Tuning a minibinder against a metal-sensitive transcriptional regulator

The target is a metal-sensitive transcriptional regulator from Eubacteriales, or possibly one domain of it: MDSTKRPVIGKYWDRDDLIRRMRRIEGQARGVQAMLDRDEDCKAILTQLAAISGALSQVARVVSACGVVDGIEQAAGPLDPEQIRAILSELNAKGRL

The starting design is a 63-residue minibinder: SKIAHWTRVTKVIVALLMGGMGMTKEEAMEMAFRHLRIFAVDGGKLSEEEYEEVKAEVRRQLN

Predicted starting complex, target first:
Amino acid sequence: MDSTKRPVIGKYWDRDDLIRRMRRIEGQARGVQAMLDRDEDCKAILTQLAAISGALSQVARVVSACGVVDGIEQAAGPLDPEQIRAILSELNAKGRL
Amino acid sequence: SKIAHWTRVTKVIVALLMGGMGMTKEEAMEMAFRHLRIFAVDGGKLSEEEYEEVKAEVRRQLN
């Protein structure tokens, strides 16, 4: 059974957006490979790695918020869509999304 | 008891926020209390007085 529920994160977040972000990160990683092949200095490589790390952290936050909603439902019972939106809104307001 | 049940639920939420969202314990507790209000108080499962009692108990248990 593979009917995994789509993430409920904000009003406009969806799976395709997360895939698109991951494709951008993949391209950035290939860029680092090219920098290594050219023997670019360590500072330039570290700057690019920091950018990749930041982008990946943003994707992880989105995925983690879906896990939090799922965990709340497991502990407290089903939530209606308005409650889910309010929970995600509080996370977003505190900069966690 | 009702207070014990909702204390356990809230502690699960704190753990999820710490492990899943990278929050500190204090950040996670305050966020968990906001979430508890949304689904239990506004949902009619806890009175305001019971909500305060749950918060106090969570704080006591988590330091």

The site is mostly helical and largely nonpolar. The binder's first helix lies along target residues S64, V68, G71, I72, A75 and A76. Its second covers L79, Q83, A86, I87 and L91, beside a charged edge formed by E90, K94 and R96. Throughout, residues numbered 64 and above are the target's, and lower numbers are the binder's. All structures and binding outcomes here are computed predictions, with nothing measured in the lab.

1. Q: Is complex formation favored or disfavored by V9->F with M23->E?

A: Strongly disfavored, in the prediction. In the starting design, V9 rests on the target's A75 and A76, and M23 lies against R96. The mutant cannot be placed reliably, so its contacts offer no explanation. The start remains the incumbent, meaning the best design so far.

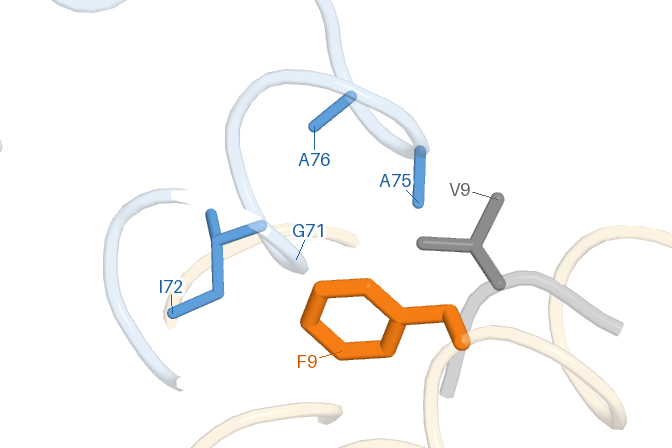
V9->F near target G71, I72, A75 and A76, with the old side chain gray, the new one orange and target residues blue. Only one of the repeated predictions is pictured each time, with dashes for its possible hydrogen bonds; a bond that most other predictions lack is treated as absent in the text.

2. Q: Does H35->F reduce the binder's affinity for the target?

A: No, it raises predicted affinity. H35 touches target I87 and L91 and hydrogen-bonds to the I87 backbone. Phenylalanine gives up that bond but also reaches I72 and E90, suggesting that a nonpolar ring suits this greasy patch better. This mutant becomes the incumbent.

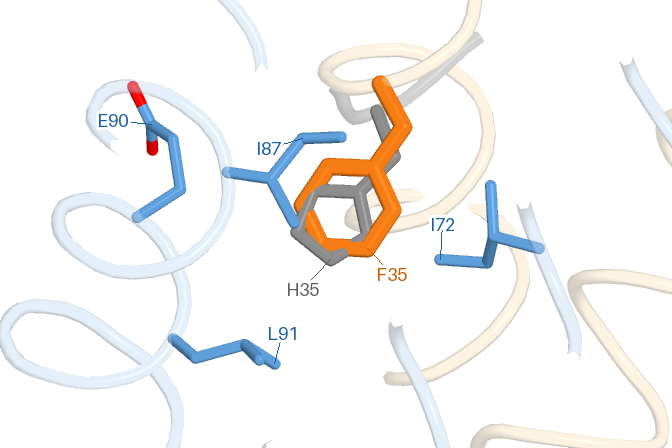
H35->F among target I72, I87, E90 and L91.

3. Q: Do R34->W and I38->T make the association less stable?

A: Yes, the modelled association is far less stable. W34 meets target E90 and removes a positive charge near K94, but T38 loses isoleucine's hold on Q83, A86 and I87. Contacts along the first helix shift too, and either mutation could contribute.

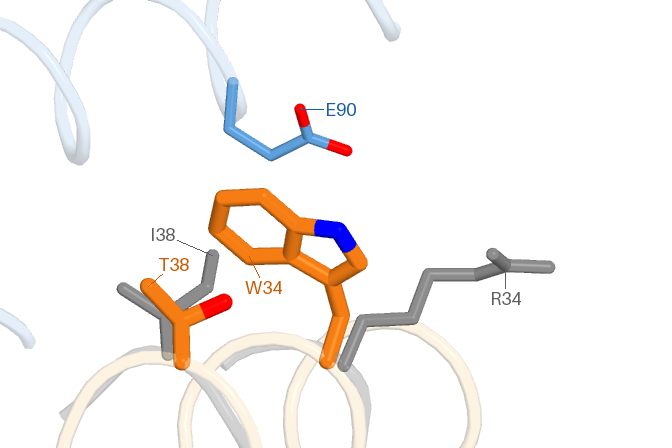
R34->W and I38->T with target E90, the old binder superimposed on the new pose.

4. Q: Consider L16->S with I38->R. Does the pair raise, lower or preserve binding?

A: It lowers predicted binding sharply. L16 covers target G71 and I72, while I38 sits on Q83, A86 and I87. No dependable pose emerges for the mutant, plausibly because each helix loses a nonpolar contact.

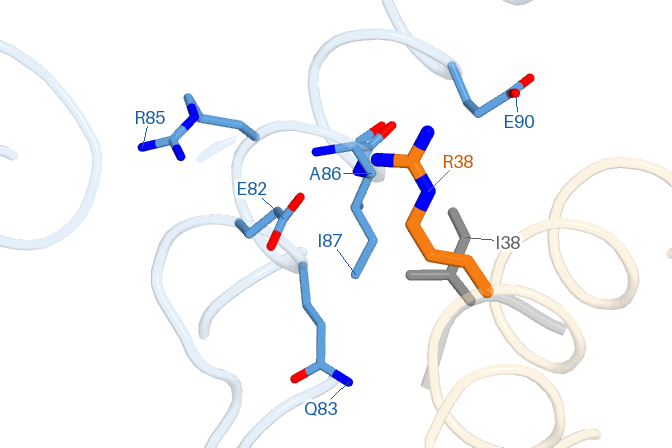
I38->R near target Q83, A86, I87 and E90, the mutant superimposed on the earlier design's pose.

5. Q: Should a mutant carrying L16->H and I38->K bind worse than the incumbent?

A: Yes, it is predicted to bind far worse. H16 touches target G67 in place of G71 and I72, and K38 only grazes A86 and E90. Polar side chains again seem poor substitutes, though their separate costs are unknown.

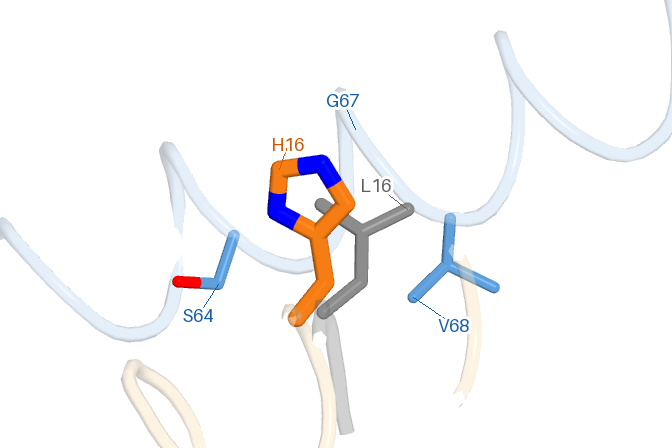
L16->H near target S64, G67 and V68, the old binder superimposed on the new pose.

6. Q: Is complex formation favored or disfavored by I38->F?

A: Disfavored, as modelled. F38 finds no lasting contact where isoleucine meets target Q83, A86 and I87, and the first helix rearranges its contacts. Being hydrophobic is apparently not enough here, and shape probably matters too.

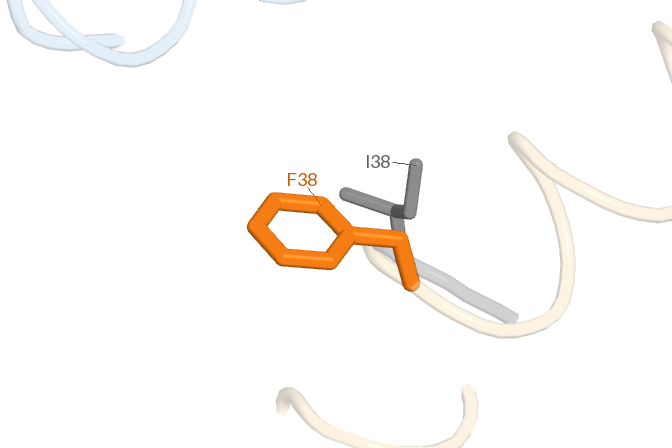
I38->F, the old binder superimposed on the new pose, with no target residue close enough to draw.

7. Q: Do M21->V, M23->L and I38->N reduce affinity?

A: Yes, predicted affinity falls. M21 lies across target S64, A65 and V68, whereas the shorter valine just brushes V68 and L91. Position 23 is marginal before and after, and N38 keeps only a faint touch on Q83. Lost packing at 21, 38 or both is a likely cause.

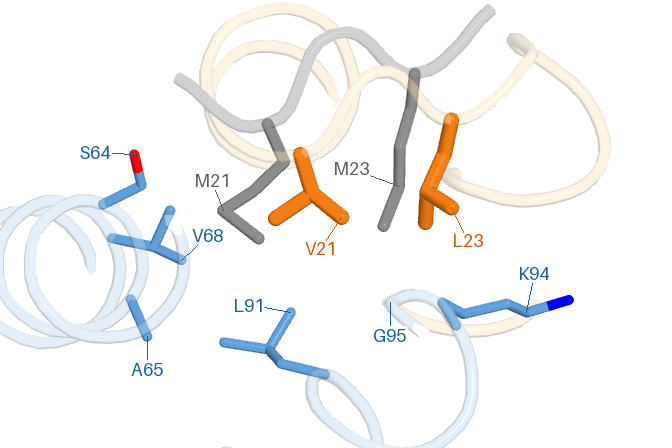
M21->V and M23->L near target S64, A65, V68, L91 and K94.

8. Q: Does I38->T alone make the association less stable?

A: Yes, computed stability drops. Threonine is branched like isoleucine but smaller and polar, and it lets go of target Q83, A86 and I87. The loss is milder than in mutant 3, suggesting that R34->W adds to the damage there.

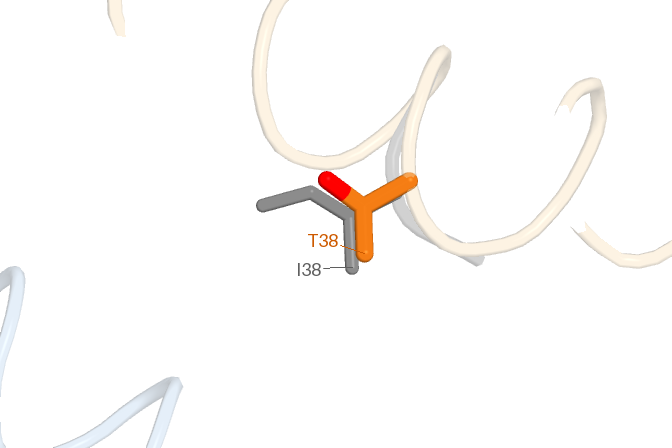
I38->T, the old binder superimposed on the new pose, with no target residue within drawing range.

9. Q: Consider L17->Y. Does it raise, lower or preserve binding?

A: It greatly lowers predicted binding. Tyrosine presses against target V68 and L91, which leucine only skims. However, the binder's F35 loses L91, and I38 loses Q83 and A86. The bulky ring may gain its contacts at the second helix's expense.

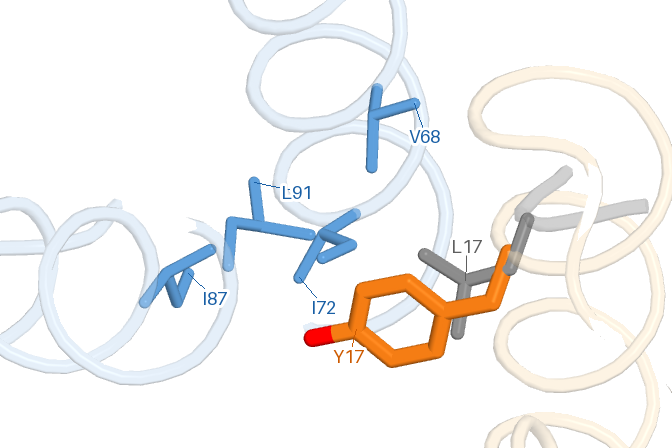
L17->Y beside target V68, I72, I87 and L91.

10. Q: Should a mutant carrying F35->L and F39->I bind worse than the incumbent?

A: No, it is expected to bind better. L35 keeps target I87 and E90 but releases I72 and L91. I39 keeps I72 and L79 while trading A76 for I87, and the backbones at 38 and 39 now hydrogen-bond to Q83. The smaller side chains may let this helix settle more snugly. Both mutations carry forward.

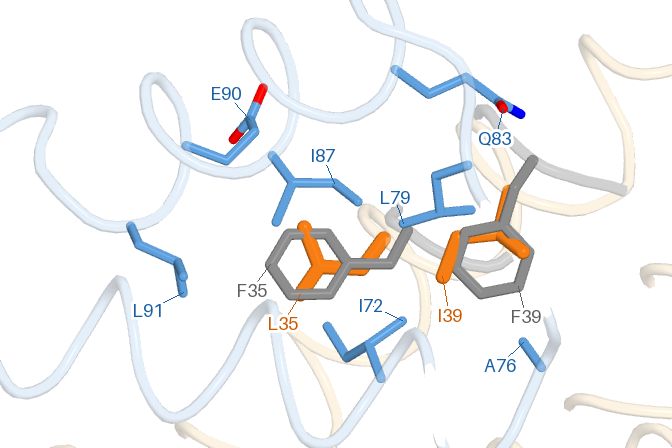
F35->L and F39->I with target I72, A76, L79, Q83, I87, E90 and L91.

11. Q: Is complex formation favored or disfavored by G20->Y, L35->F and D42->P together?

A: Favored, according to the prediction. Y20 retains glycine's backbone hydrogen bond to target S64 and adds packing against S64, G67 and V68. F35 regains I72 and L91, position 42 still makes no steady contact, and the binder's M21 and M23 gain contacts with R96. The added coverage plausibly helps, but no mutation is isolated. All three enter the incumbent.

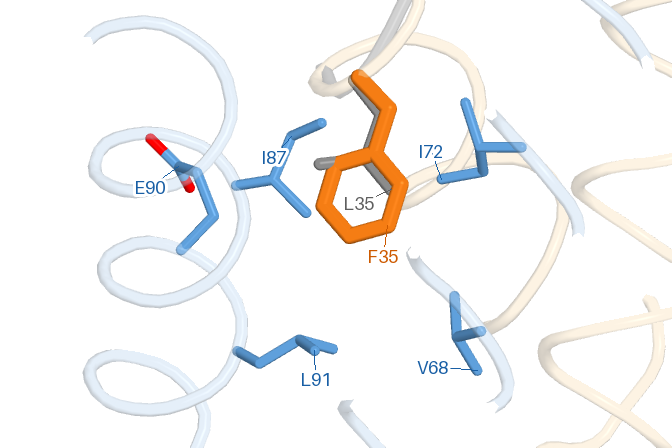
L35->F among target V68, I72, I87, E90 and L91.

12. Q: Do V9->D, L17->V and E27->I reduce affinity?

A: Yes, they reduce computed affinity. Position 9 hardly reaches target A75 and A76 either way, V17 loosens the contact with V68, and I27 forfeits the salt bridge to R96. The binder's M21 also loses its hydrogen bond to R96. Several losses may be adding up.

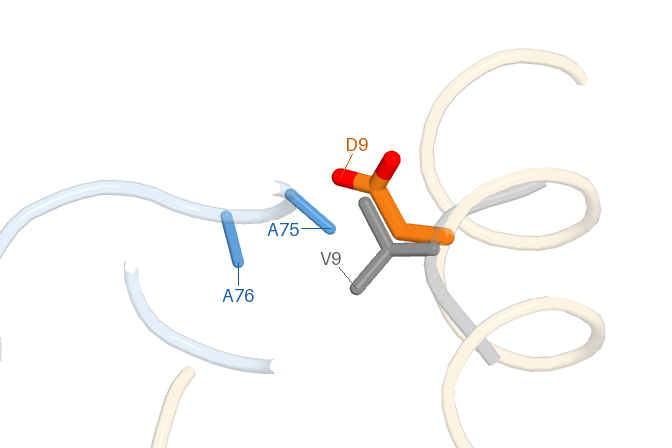
V9->D beside target A75 and A76.

13. Q: Does M21->D make the association less stable?

A: Yes, much less stable in the model. Methionine spans target S64, V68, L91 and R96. Aspartate forms a salt bridge with R96 but abandons the other three, and the charge pair apparently cannot repay that lost packing.

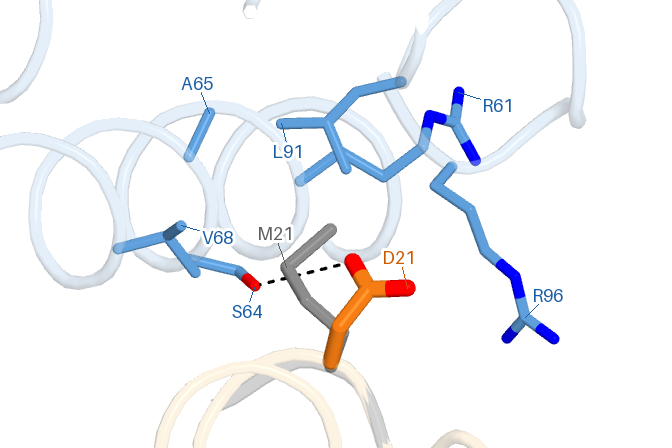
M21->D near target S64, A65, V68, L91 and R96.

14. Q: Consider A15->E with F35->L. Does the pair raise, lower or preserve binding?

A: It roughly preserves predicted binding, and the incumbent stays. Neither residue at 15 engages the target steadily. L35 gives up target I72 and L91, but the binder's I39 picks up I72, which may compensate.

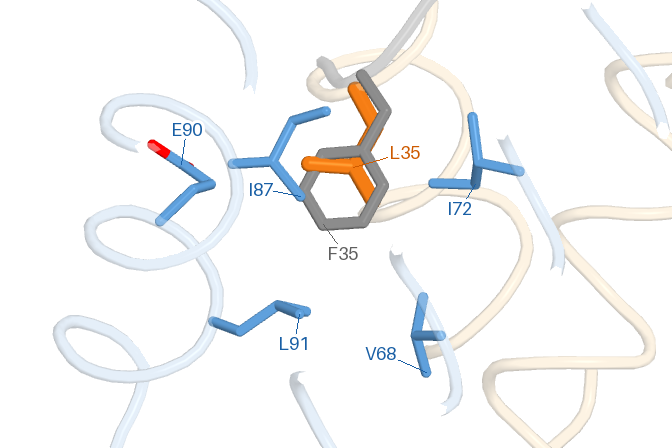
F35->L among target V68, I72, I87, E90 and L91.

15. Q: Should the M23->W mutant bind worse than the incumbent?

A: No, expected binding is about the same. This loop position moves from target R96 to L91 and K94, while the binder's E27 switches its salt bridge from R96 to K94. It looks like an even trade, and M23 stays.

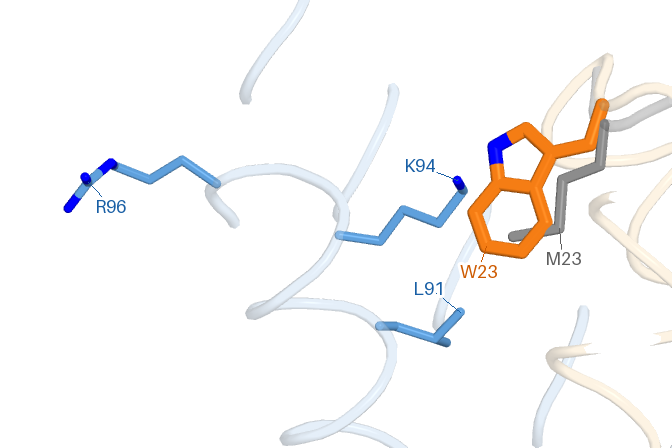
M23->W near target L91, K94 and R96.

16. Q: Is complex formation favored or disfavored by E27->V with F35->L?

A: Neither, as predicted formation is essentially unaffected. V27 drops the salt bridge to target R96, so that bridge seems dispensable here. L35 again releases I72 and L91 while the binder's I39 takes up I72. Neither mutation is kept.

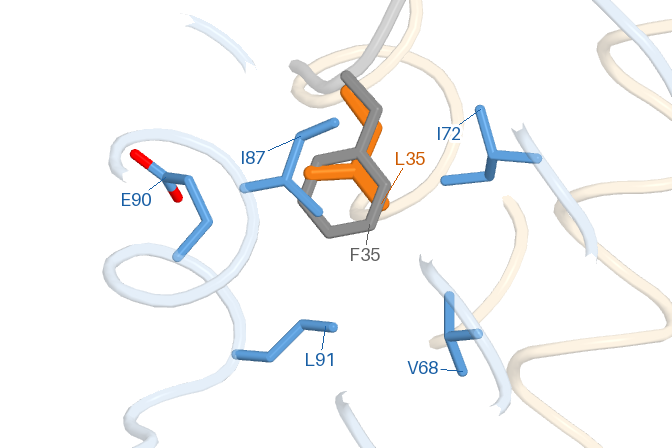
F35->L with target V68, I72, I87, E90 and L91.

17. Q: Does I39->Y reduce affinity?

A: Yes, predicted affinity falls steeply. Tyrosine touches target A76, L79 and Q83 and hydrogen-bonds to the A76 backbone. It loses isoleucine's contact with I87 and the backbone bond to Q83, perhaps because the long ring keeps the helix from seating well.

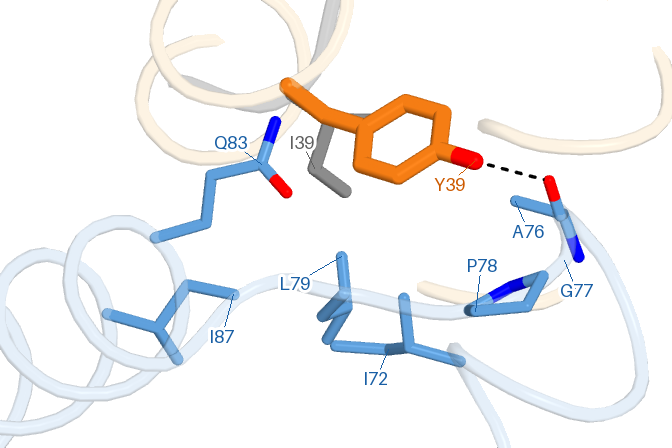
I39->Y near target I72, A76, L79, Q83 and I87.

18. Q: Do F35->Y and I38->P make the association less stable?

A: Yes, the computed association is far less stable. Y35 loses target L91, and P38 keeps the backbone bond to Q83 but none of isoleucine's packing. A hydroxyl in a nonpolar patch and a proline in a helix could each be costly.

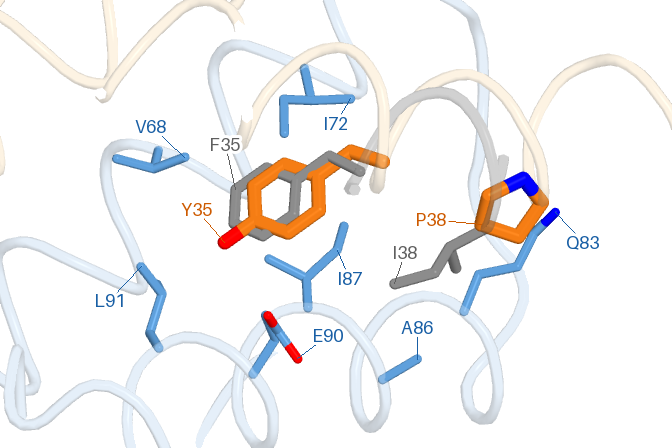
F35->Y and I38->P with target I72, Q83, A86, I87, E90 and L91.

The best design overall is mutant 11, predicted to bind far better than the start, from which it differs by G20->Y, H35->F, F39->I and D42->P: SKIAHWTRVTKVIVALLMGYMGMTKEEAMEMAFRFLRIIAVPGGKLSEEEYEEVKAEVRRQLN

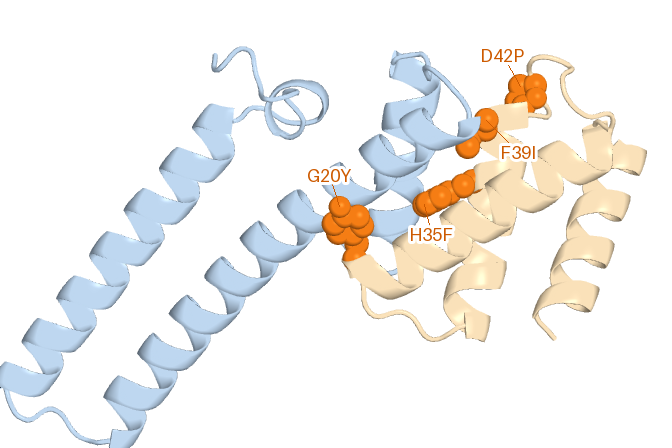
The final complex, with the target pale blue, the binder pale orange and side chains that differ from the start as orange spheres.

What does this target want? The predictions favor well-fitted nonpolar side chains over its V68, I72, I87 and L91. On the binder's second helix, that means isoleucine at 38, where both phenylalanine and threonine fall short. Position 35 prefers phenylalanine to histidine, with leucine apparently comparable alongside I39. At 39, isoleucine does far better than tyrosine.

On the first helix, the favored design has leucines at 16 and 17, a long nonpolar methionine at 21, and a tyrosine at 20 whose own contribution is untested. The contacts that positions 23 and 27 make with the charged edge look more forgiving. The predictions argue against tyrosine at 17 or 39, aspartate at 21, and polar replacements at 38 and possibly 16. A new hydrogen bond or salt bridge seems a poor bargain when it costs central packing.